The target is a tetracyclin repressor-like C-terminal domain-containing protein from Paracoccus.

Target sequence: MASQGNLYQTLVMAAKEHLDRTGRLPDSVAALASLAKVDLKDAQQIFASPQAIYDGLIYQGVILLNDALREGVLETDSQDPVSQLRALAEGYGEWAERNPALFRLLSEGLNQPMAEDGTLHRYTLSMRELFLRKLTEMRDLGILAKDTDLNDLLLVLHALVKGANTLFTTRSFDPWLHGDSRSSRLLTRIVFDEFINGILRSHAPVSEHAD

Starting binder sequence: MDDLDKIEELYLKFKKSLSKDPSKEEIDDFFDDLNEKFKDDNSLEVLSAIFAYKQKLYDKFFK

Predicted starting complex, target first:
């Protein structure tokens, strides 16, 4: 009874449950096989090493995140890049709220050196390109002044994303968030809305060049 | 067209065709068929994508 898909699901569910309970992935494929009640030989066909367990969960997290971002944009049903950027932020927050173990795993991985051919490395570059595209569209449409330095905005956005990730993973003991019962989704919205509204004000086109 | 692109295309088409209240059997049958269709591709990426999409639909309709 060993379709590769059913075996993969069994192993990944056990790994996620262990991660939720302990804050760590299993130390070995043998430990994972024991947790999932699967023969080690079968588990090794799916995950050849502890690194492969990590890689599989990271890839699953990225797939789920990309789908959440796509759904967010489709729900806006808008060609407006500002509305699309807000929708991307909402999709991100919803994904993080629904997938706390995968979110922690991605967030911790983003704060460590990444292999250049690894999934997280490619993911971060893809997100930078996506945000750059939306900011470029905003500047091309005259929503942002044409002399706006988009690299500065990307740096600020990158710092905010890292900050939001830290807030999500440390909120239970962060003194600033003591007694704060707001959802991760709401906190994400606040951070990204302030960024978006701020750049719309600070980089609004100047109309004082009327001839 | 690589297997990940095909899997995503099939998933999006299936998701678009779903009613507002699909059964677990309907979803399970689709993903069992998807696993069978791509069984010769043992890559971690294919396995991860198929399960990720299945879990997404379960979370949407059954939680």
């Amino acid at each position: 009874m060993a379709s590769q898909g059913n075996l993969y699901q069994t192993l990944v569910m056990a790994a996620k449950e262990h991660l939720d309970r302990t804050g760590r992935l299993p130390d070995s494929v043998a430990a994972l096989a024991s947790l999932a009640k699967v023969d080690l030989k079968d588990a090794q066909q799916i995950f050849a090493s502890p690194q492969a367990i990590y890689d599989g969960l990271i890839y699953q997290g990225v797939i789920l995140l990309n789908d959440a971002l796509r759904e967010g944009v489709l729900e806006t049903d808008s060609q407006d890049p500002v509305s699309q950027l807000r929708a991307l932020a909402e999709g991100y927050g919803e994904w993080a709220e629904r997938n706390p173990a995968l979110f922690r795993l991605l967030s911790e991985g983003l704060n460590q050196p990444m292999a250049e051919d690894g999934t997280l490395h490619r993911y971060t570059l893809s997100m930078r390109e996506l945000f750059l595209r939306k900011l470029t569209e905003m500047r091309d449409l005259g929503i942002l002044a044409k002399d706006t330095d988009l690299n500065d905005l990307l740096l600020v956005l990158h710092a905010l994303v890292k900050g939001a990730n830290t807030l999500f993973t440390t909120r239970s003991f962060d003194p600033w968030l003591h007694g704060d019962s707001r959802s991760s989704r709401l906190l994400t919205r606040i951070v990204f809305d302030e960024f978006i509204n701020g750049i719309l004000r600070s980089h609004a086109p100047v109309s004082e060049h009327a001839d | 067209m690589d297997d990940l692109d095909k899997i995503e295309e099939l998933y999006l088409k299936f998701k678009k065709s779903l009613s507002k209240d699909p059964s677990k059997e309907e979803i399970d049958d689709f993903f069992d068929d998807l696993n069978e269709k791509f069984k010769d591709d043992n890559s971690l990426e294919v396995l991860s994508a198929i399960f990720a999409y299945k879990q997404k639909l379960y979370d949407k309709f059954f939680k």

All structures and changes in binding described here come from prediction, not measurement.

## Design 1: positions 15 and 51

K15Y+F51V is predicted to boost binding. In binder helix 1, Tyr15 trades the lysine's salt bridge with target Glu71 for a hydrogen bond. In helix 3, the smaller Val51 stays against target Tyr8 and Gln9 but gives up Val12, Met13 and Gln60. Meanwhile, binder Asp2, Leu4 and Asp5 engage target Arg122. Neither replacement can be credited alone, and both enter the working design, the best sequence so far.

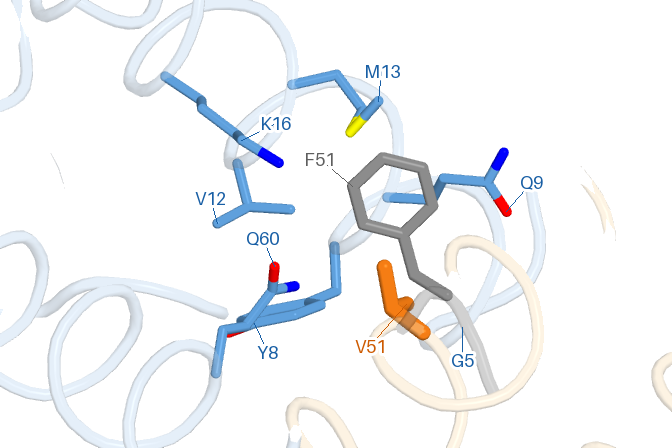
F51V, with the old side chain gray, the new one orange and target residues blue, including Tyr8, Gln9, Val12, Met13 and Gln60. Throughout, dashed lines are the polar contacts of just the one model drawn; some don't hold up in repeat predictions, and the text doesn't count them.

## Design 2: position 49

A49L brings a predicted gain and is kept. In helix 3, alanine only grazes target Ile63, while leucine lightly touches Tyr123 as well. The binder also shifts: its Asn35 meets target Gly5 and Asn6, and salt bridges to target Arg70 and Arg122 open. A larger nonpolar side chain may suit this spot, though such faint contacts explain little.

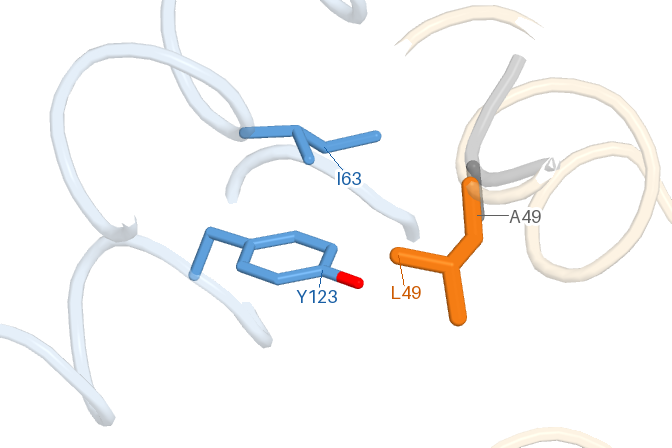
A49L beside target Ile63 and Tyr123.

## Design 3: position 54

The calculation disfavors K54R. Lys54, in binder helix 3, rests against target Gln9 and Met13. Arginine adds a hydrogen bond to Gln9 but leaves Met13, and binder Asn35 and Asn42 lose hydrogen bonds to the target. The new bond apparently does not repay these losses, so the working design retains lysine.

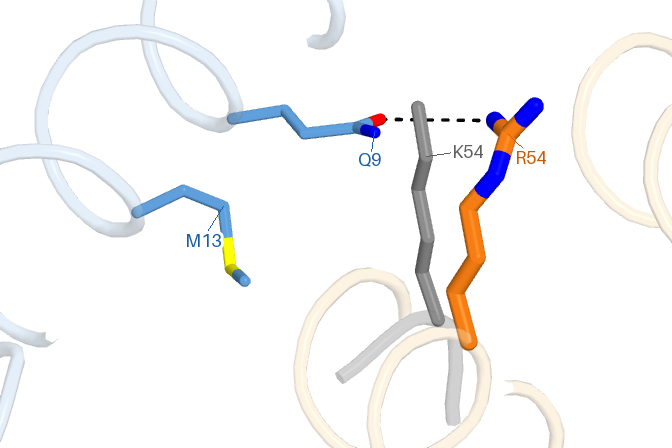
K54R with target Gln9 and Met13.

## Design 4: positions 36 and 58

E36V+Y58A leaves predicted binding about the same. Position 36, in binder helix 2, has no lasting contact with either side chain, while Ala58 in helix 3 loses the tyrosine's contact with target Met13. The binder shifts, regaining salt bridges to target Arg70 and Arg122 at the expense of its Asn35 contacts. These changes may cancel, and neither replacement is adopted.

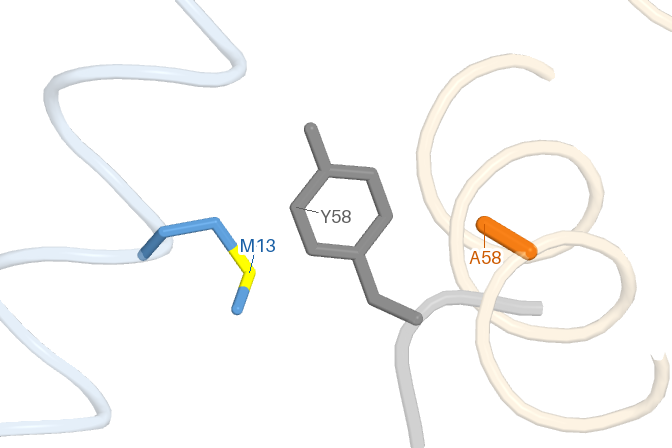
Y58A near target Met13.

## Design 5: positions 12 and 55

L12Y+Q55S is favored by the calculation. Leu12 in binder helix 1 has no consistent partner, whereas tyrosine hydrogen-bonds to target Asp67 and lies against Arg70. In helix 3, Gln55 contacts target Met13 and Lys16, but serine only brushes Lys16. Binder Asp2, Asp5 and Glu8 also recover their salt bridges. Tyrosine plausibly helps by offering both a ring and a hydroxyl to a charged patch, although the replacements are not tested separately. Both join the working design.

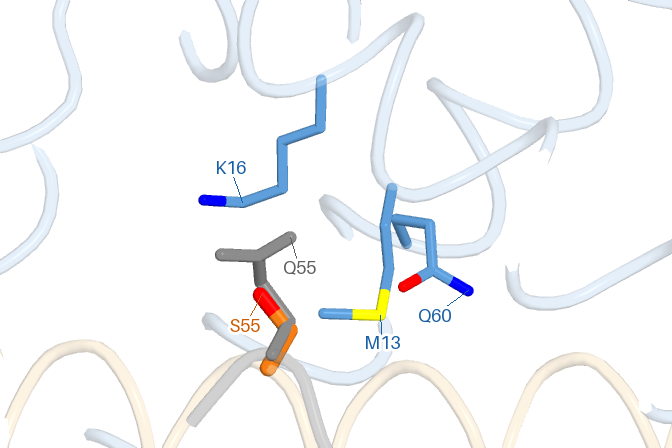
Q55S with target Met13, Lys16 and Gln60.

## Design 6: position 35

N35D makes no appreciable difference to predicted binding. In the working design, Asn35 of helix 2 now only skims target Asn6 and Gln9, and aspartate makes no persistent contact. There seems to be little at stake at this edge of the interface, and asparagine stays.

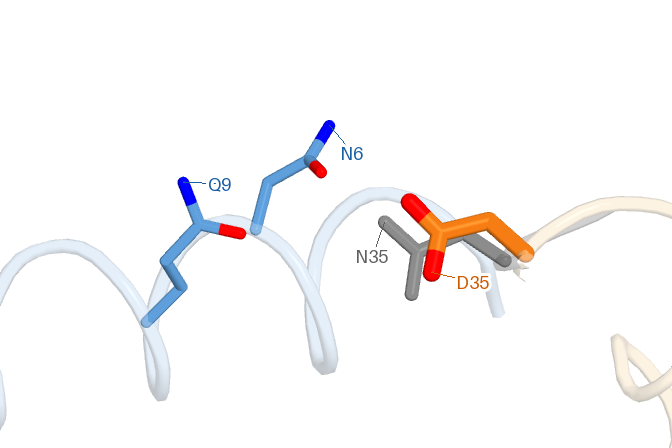
N35D near target Asn6 and Gln9.

## Design 7: positions 4 and 47

With L4Q+L47I, computed binding is essentially unchanged. Gln4 in binder helix 1 leans on target Arg122 as leucine does, suggesting that this contact need not be strictly hydrophobic. Ile47 in helix 3 keeps target Tyr8 and adds target Gln4, while binder Ser48 exchanges its hydrogen bond to Tyr8 for simple packing. The pair is not carried forward.

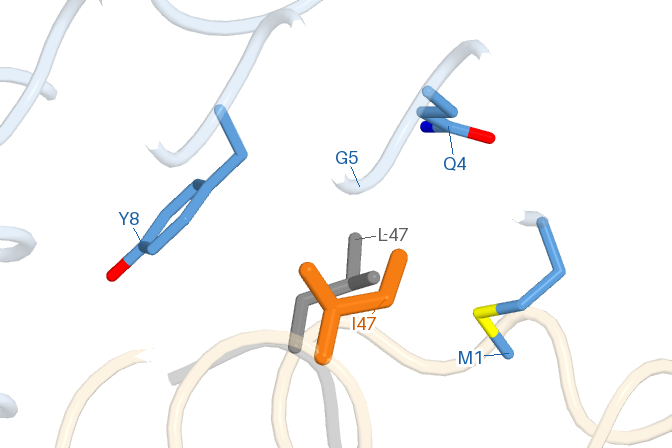
L47I among target Met1, Gln4, Gly5 and Tyr8.

## Design 8: positions 2 and 58

D2E+Y58L is about neutral in the calculation. In the binder's N-terminal loop, Glu2 keeps the aspartate's charge but loses its salt bridge to target Arg122. In helix 3, Leu58 drops the tyrosine's faint contact with target Met13. The Asp2 bridge may be dispensable because other binder acids also reach Arg122. The working design stands.

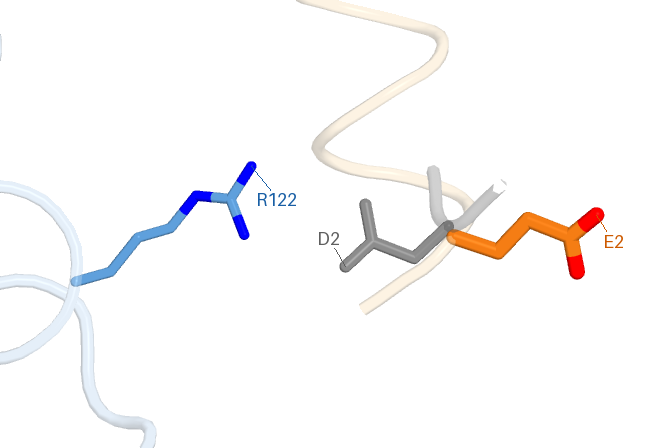
D2E beside target Arg122.

## Design 9: positions 52 and 56

A52G+K56R gives a large predicted loss and is discarded. Both sites lie in binder helix 3. Glycine preserves the backbone hydrogen bond to target Gln60 but lacks the methyl group that sits against Ile63 and Leu64. Arg56 retains the salt bridges to target Asp67 and Glu71, yet packs against these acids instead of Leu64. Binder Glu8 also loses its hold on target Arg122 and Tyr123. Reduced hydrophobic packing and glycine's tendency to destabilize helices are plausible causes, but either replacement could contribute.

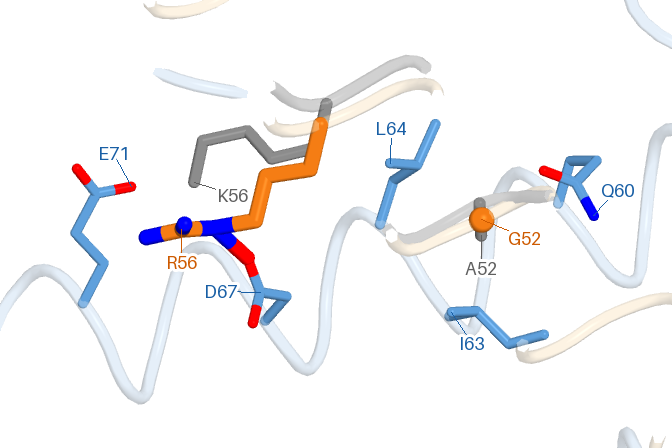
A52G+K56R with target Gln60, Ile63, Leu64, Asp67 and Glu71.

## Design 10: positions 47 and 56

L47I+K56I is predicted to diminish binding sharply. Binder Ile47 again touches target Gln4 and Tyr8. Ile56 reaches target Leu64 and Asp67 but, being uncharged, cannot reproduce the lysine's salt bridges to Asp67 and Glu71. Binder Ala52 also loses its hydrogen bond to target Gln60 and its contact with Leu64. Because L47I is tolerated alongside L4Q in design 7, K56I is the likelier cause. Neither is kept.

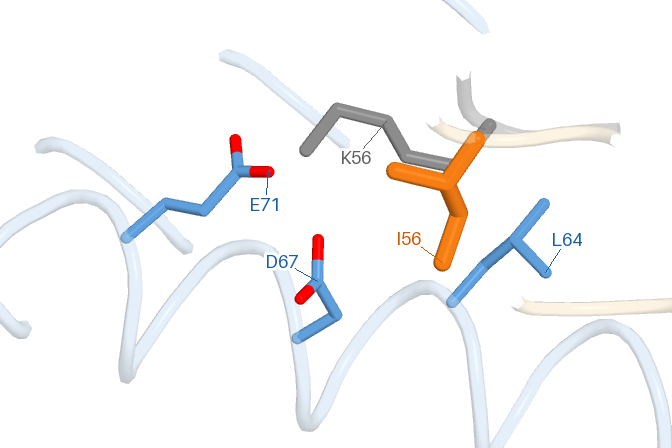
K56I facing target Leu64, Asp67 and Glu71.

## Design 11: positions 2 and 8

A predicted loss follows from D2N+E8Y. Glu8 in binder helix 1 bridges target Arg70 and Arg122 and both touches and hydrogen-bonds to Tyr123; tyrosine maintains none of this. Binder Asn2 likewise loses the bridge to Arg122. The binder moves, and its Tyr12 no longer bonds to target Asp67. Since design 8 tolerates losing the Asp2 bridge, removing Glu8, or both charges together, probably matters more. Both acids stay.

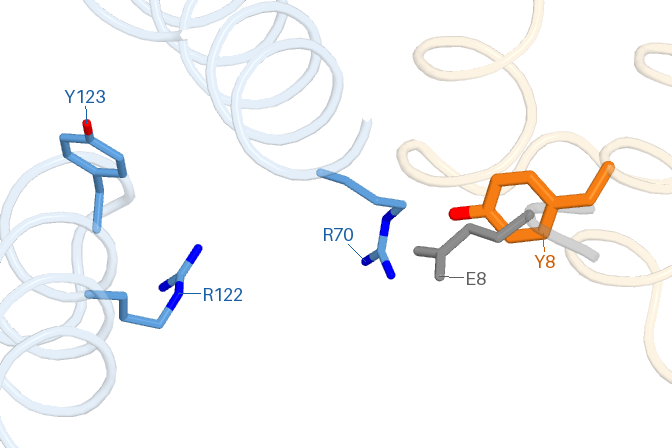
E8Y with target Arg70, Arg122 and Tyr123.

## Design 12: positions 4 and 12

L4Y+Y12W is strongly disfavored by the calculation and is set aside. Binder Tyr4 gives up the leucine's contact with target Arg122 and only grazes Ile63. Binder Trp12 spreads over target Arg70, Glu71 and Leu74 but forfeits the hydrogen bond to Asp67. The binder's salt bridges to Arg122 break, and its Asp59 comes close to the like-charged target Asp20. Extra aromatic surface appears to be a poor substitute for these polar pairings.

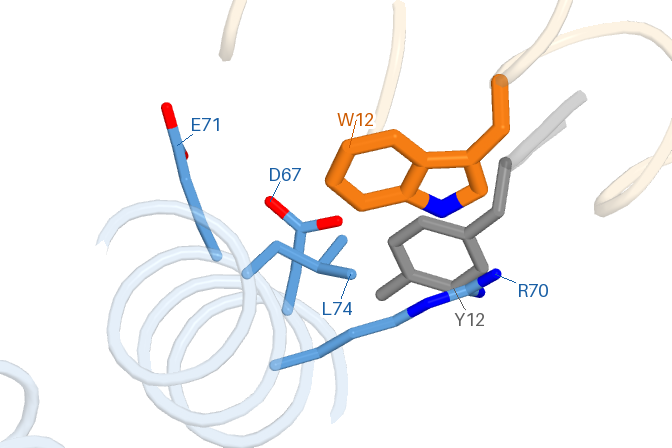
Y12W among target Asp67, Arg70, Glu71 and Leu74.

## Design 13: positions 4 and 45

L4W+E45F is predicted to diminish binding. Binder Trp4 stays on target Arg122 and adds Thr119. In helix 3, Glu45 only skims target Asp117, Gly118 and Thr119, whereas phenylalanine settles against Tyr59, Ile63 and Thr119. However, binder Glu8 loses its bridge to target Arg122 and its packing with Tyr123, and binder Val51 leaves target Val12. The bulky rings may disturb more than they add, so the working design is unchanged.

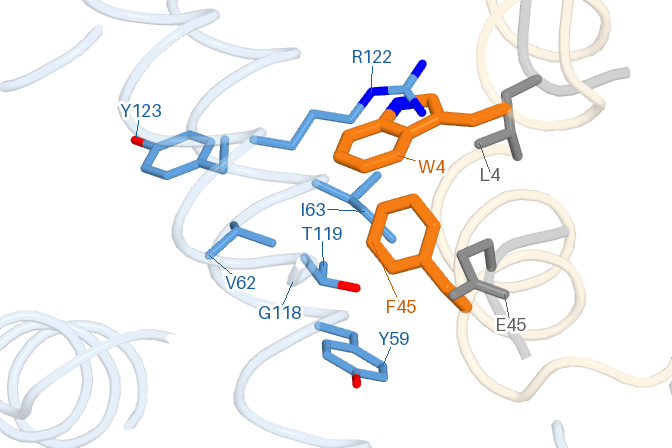
L4W+E45F with target residues including Tyr59, Ile63, Thr119 and Arg122.

## Design 14: positions 12 and 49

Y12L+L49M produces a large predicted loss. Restoring leucine at binder position 12 removes the hydrogen bond to target Asp67 and the contact with Arg70. Binder Met49 keeps target Ile63 and reaches Tyr123, while binder Glu8 loses both Tyr123 and Arg122. This fits a valuable role for Tyr12, although methionine may also be displacing Glu8. Both replacements are dropped.

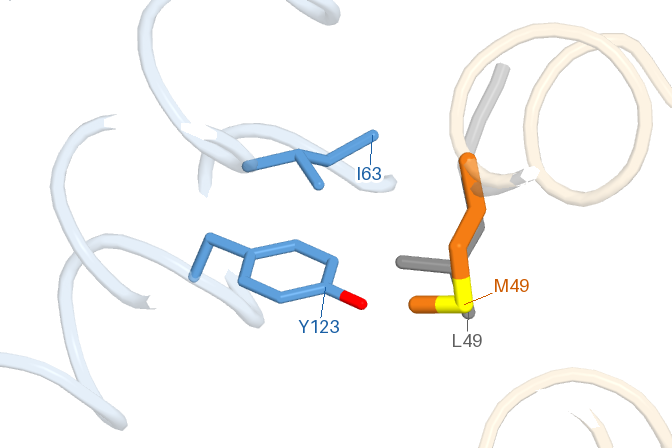
L49M beside target Ile63 and Tyr123.

## Design 15: positions 5 and 56

The calculation heavily disfavors D5W+K56Y. In the working design, Asp5 of helix 1 pairs with target Arg122, and Lys56 pairs with target Asp67 and Glu71 while touching Leu64. The altered binder cannot be placed reliably on the target, so its contacts are unknown. Losing complementary charges on two helices is a possible explanation, and the pair is rejected.

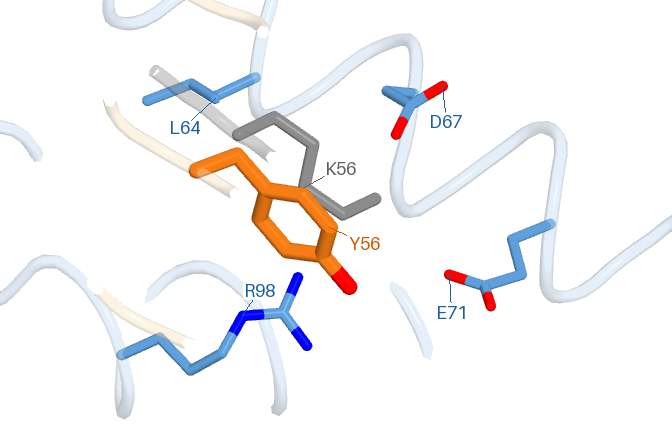
K56Y with target Leu64, Asp67, Glu71 and Arg98.

## What the predictions favor

The best overall is design 5, which carries L12Y+K15Y+A49L+F51V+Q55S. It shows a large predicted gain over the starting binder, and its interface is modelled with confidence.

Final sequence: MDDLDKIEELYYKFYKSLSKDPSKEEIDDFFDDLNEKFKDDNSLEVLSLIVAYKSKLYDKFFK

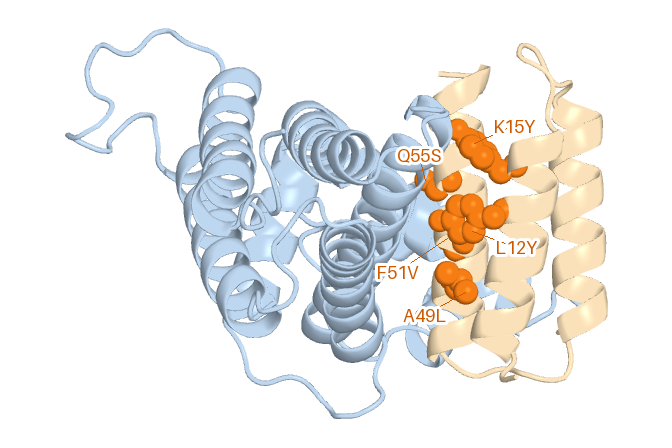
The final complex, with the target pale blue, the binder pale orange and side chains that differ from the start as orange spheres.

The predictions favor a binder whose first and third helices complement the target's charges. Helix 1 offers acids, Asp5 toward target Arg122 and Glu8 toward Arg70, Arg122 and Tyr123. Its Tyr12 and Tyr15 combine ring packing with hydrogen bonds to target Asp67 and Glu71, respectively. In helix 3, Lys56 meets those same two acids, supported by salt bridges from binder Asp59 to target Lys16 and from binder Lys60 to target Glu71 and Glu75.

The nonpolar contacts of helix 3 use small or medium side chains: Leu44, Leu47 and Val51 around target Tyr8, Leu49 on target Ile63, and Ala52 on Ile63 and Leu64. Lysine is preferred to arginine at binder position 54, while positions 35, 36 and 58 tolerate the replacements tried.

Most of the warnings come from paired replacements and are therefore inferences. The predictions argue against removing the binder's charges at positions 5, 8 and 56, replacing Tyr12, putting glycine at 52, or adding bulky rings at 4 and 45 at the cost of existing salt bridges.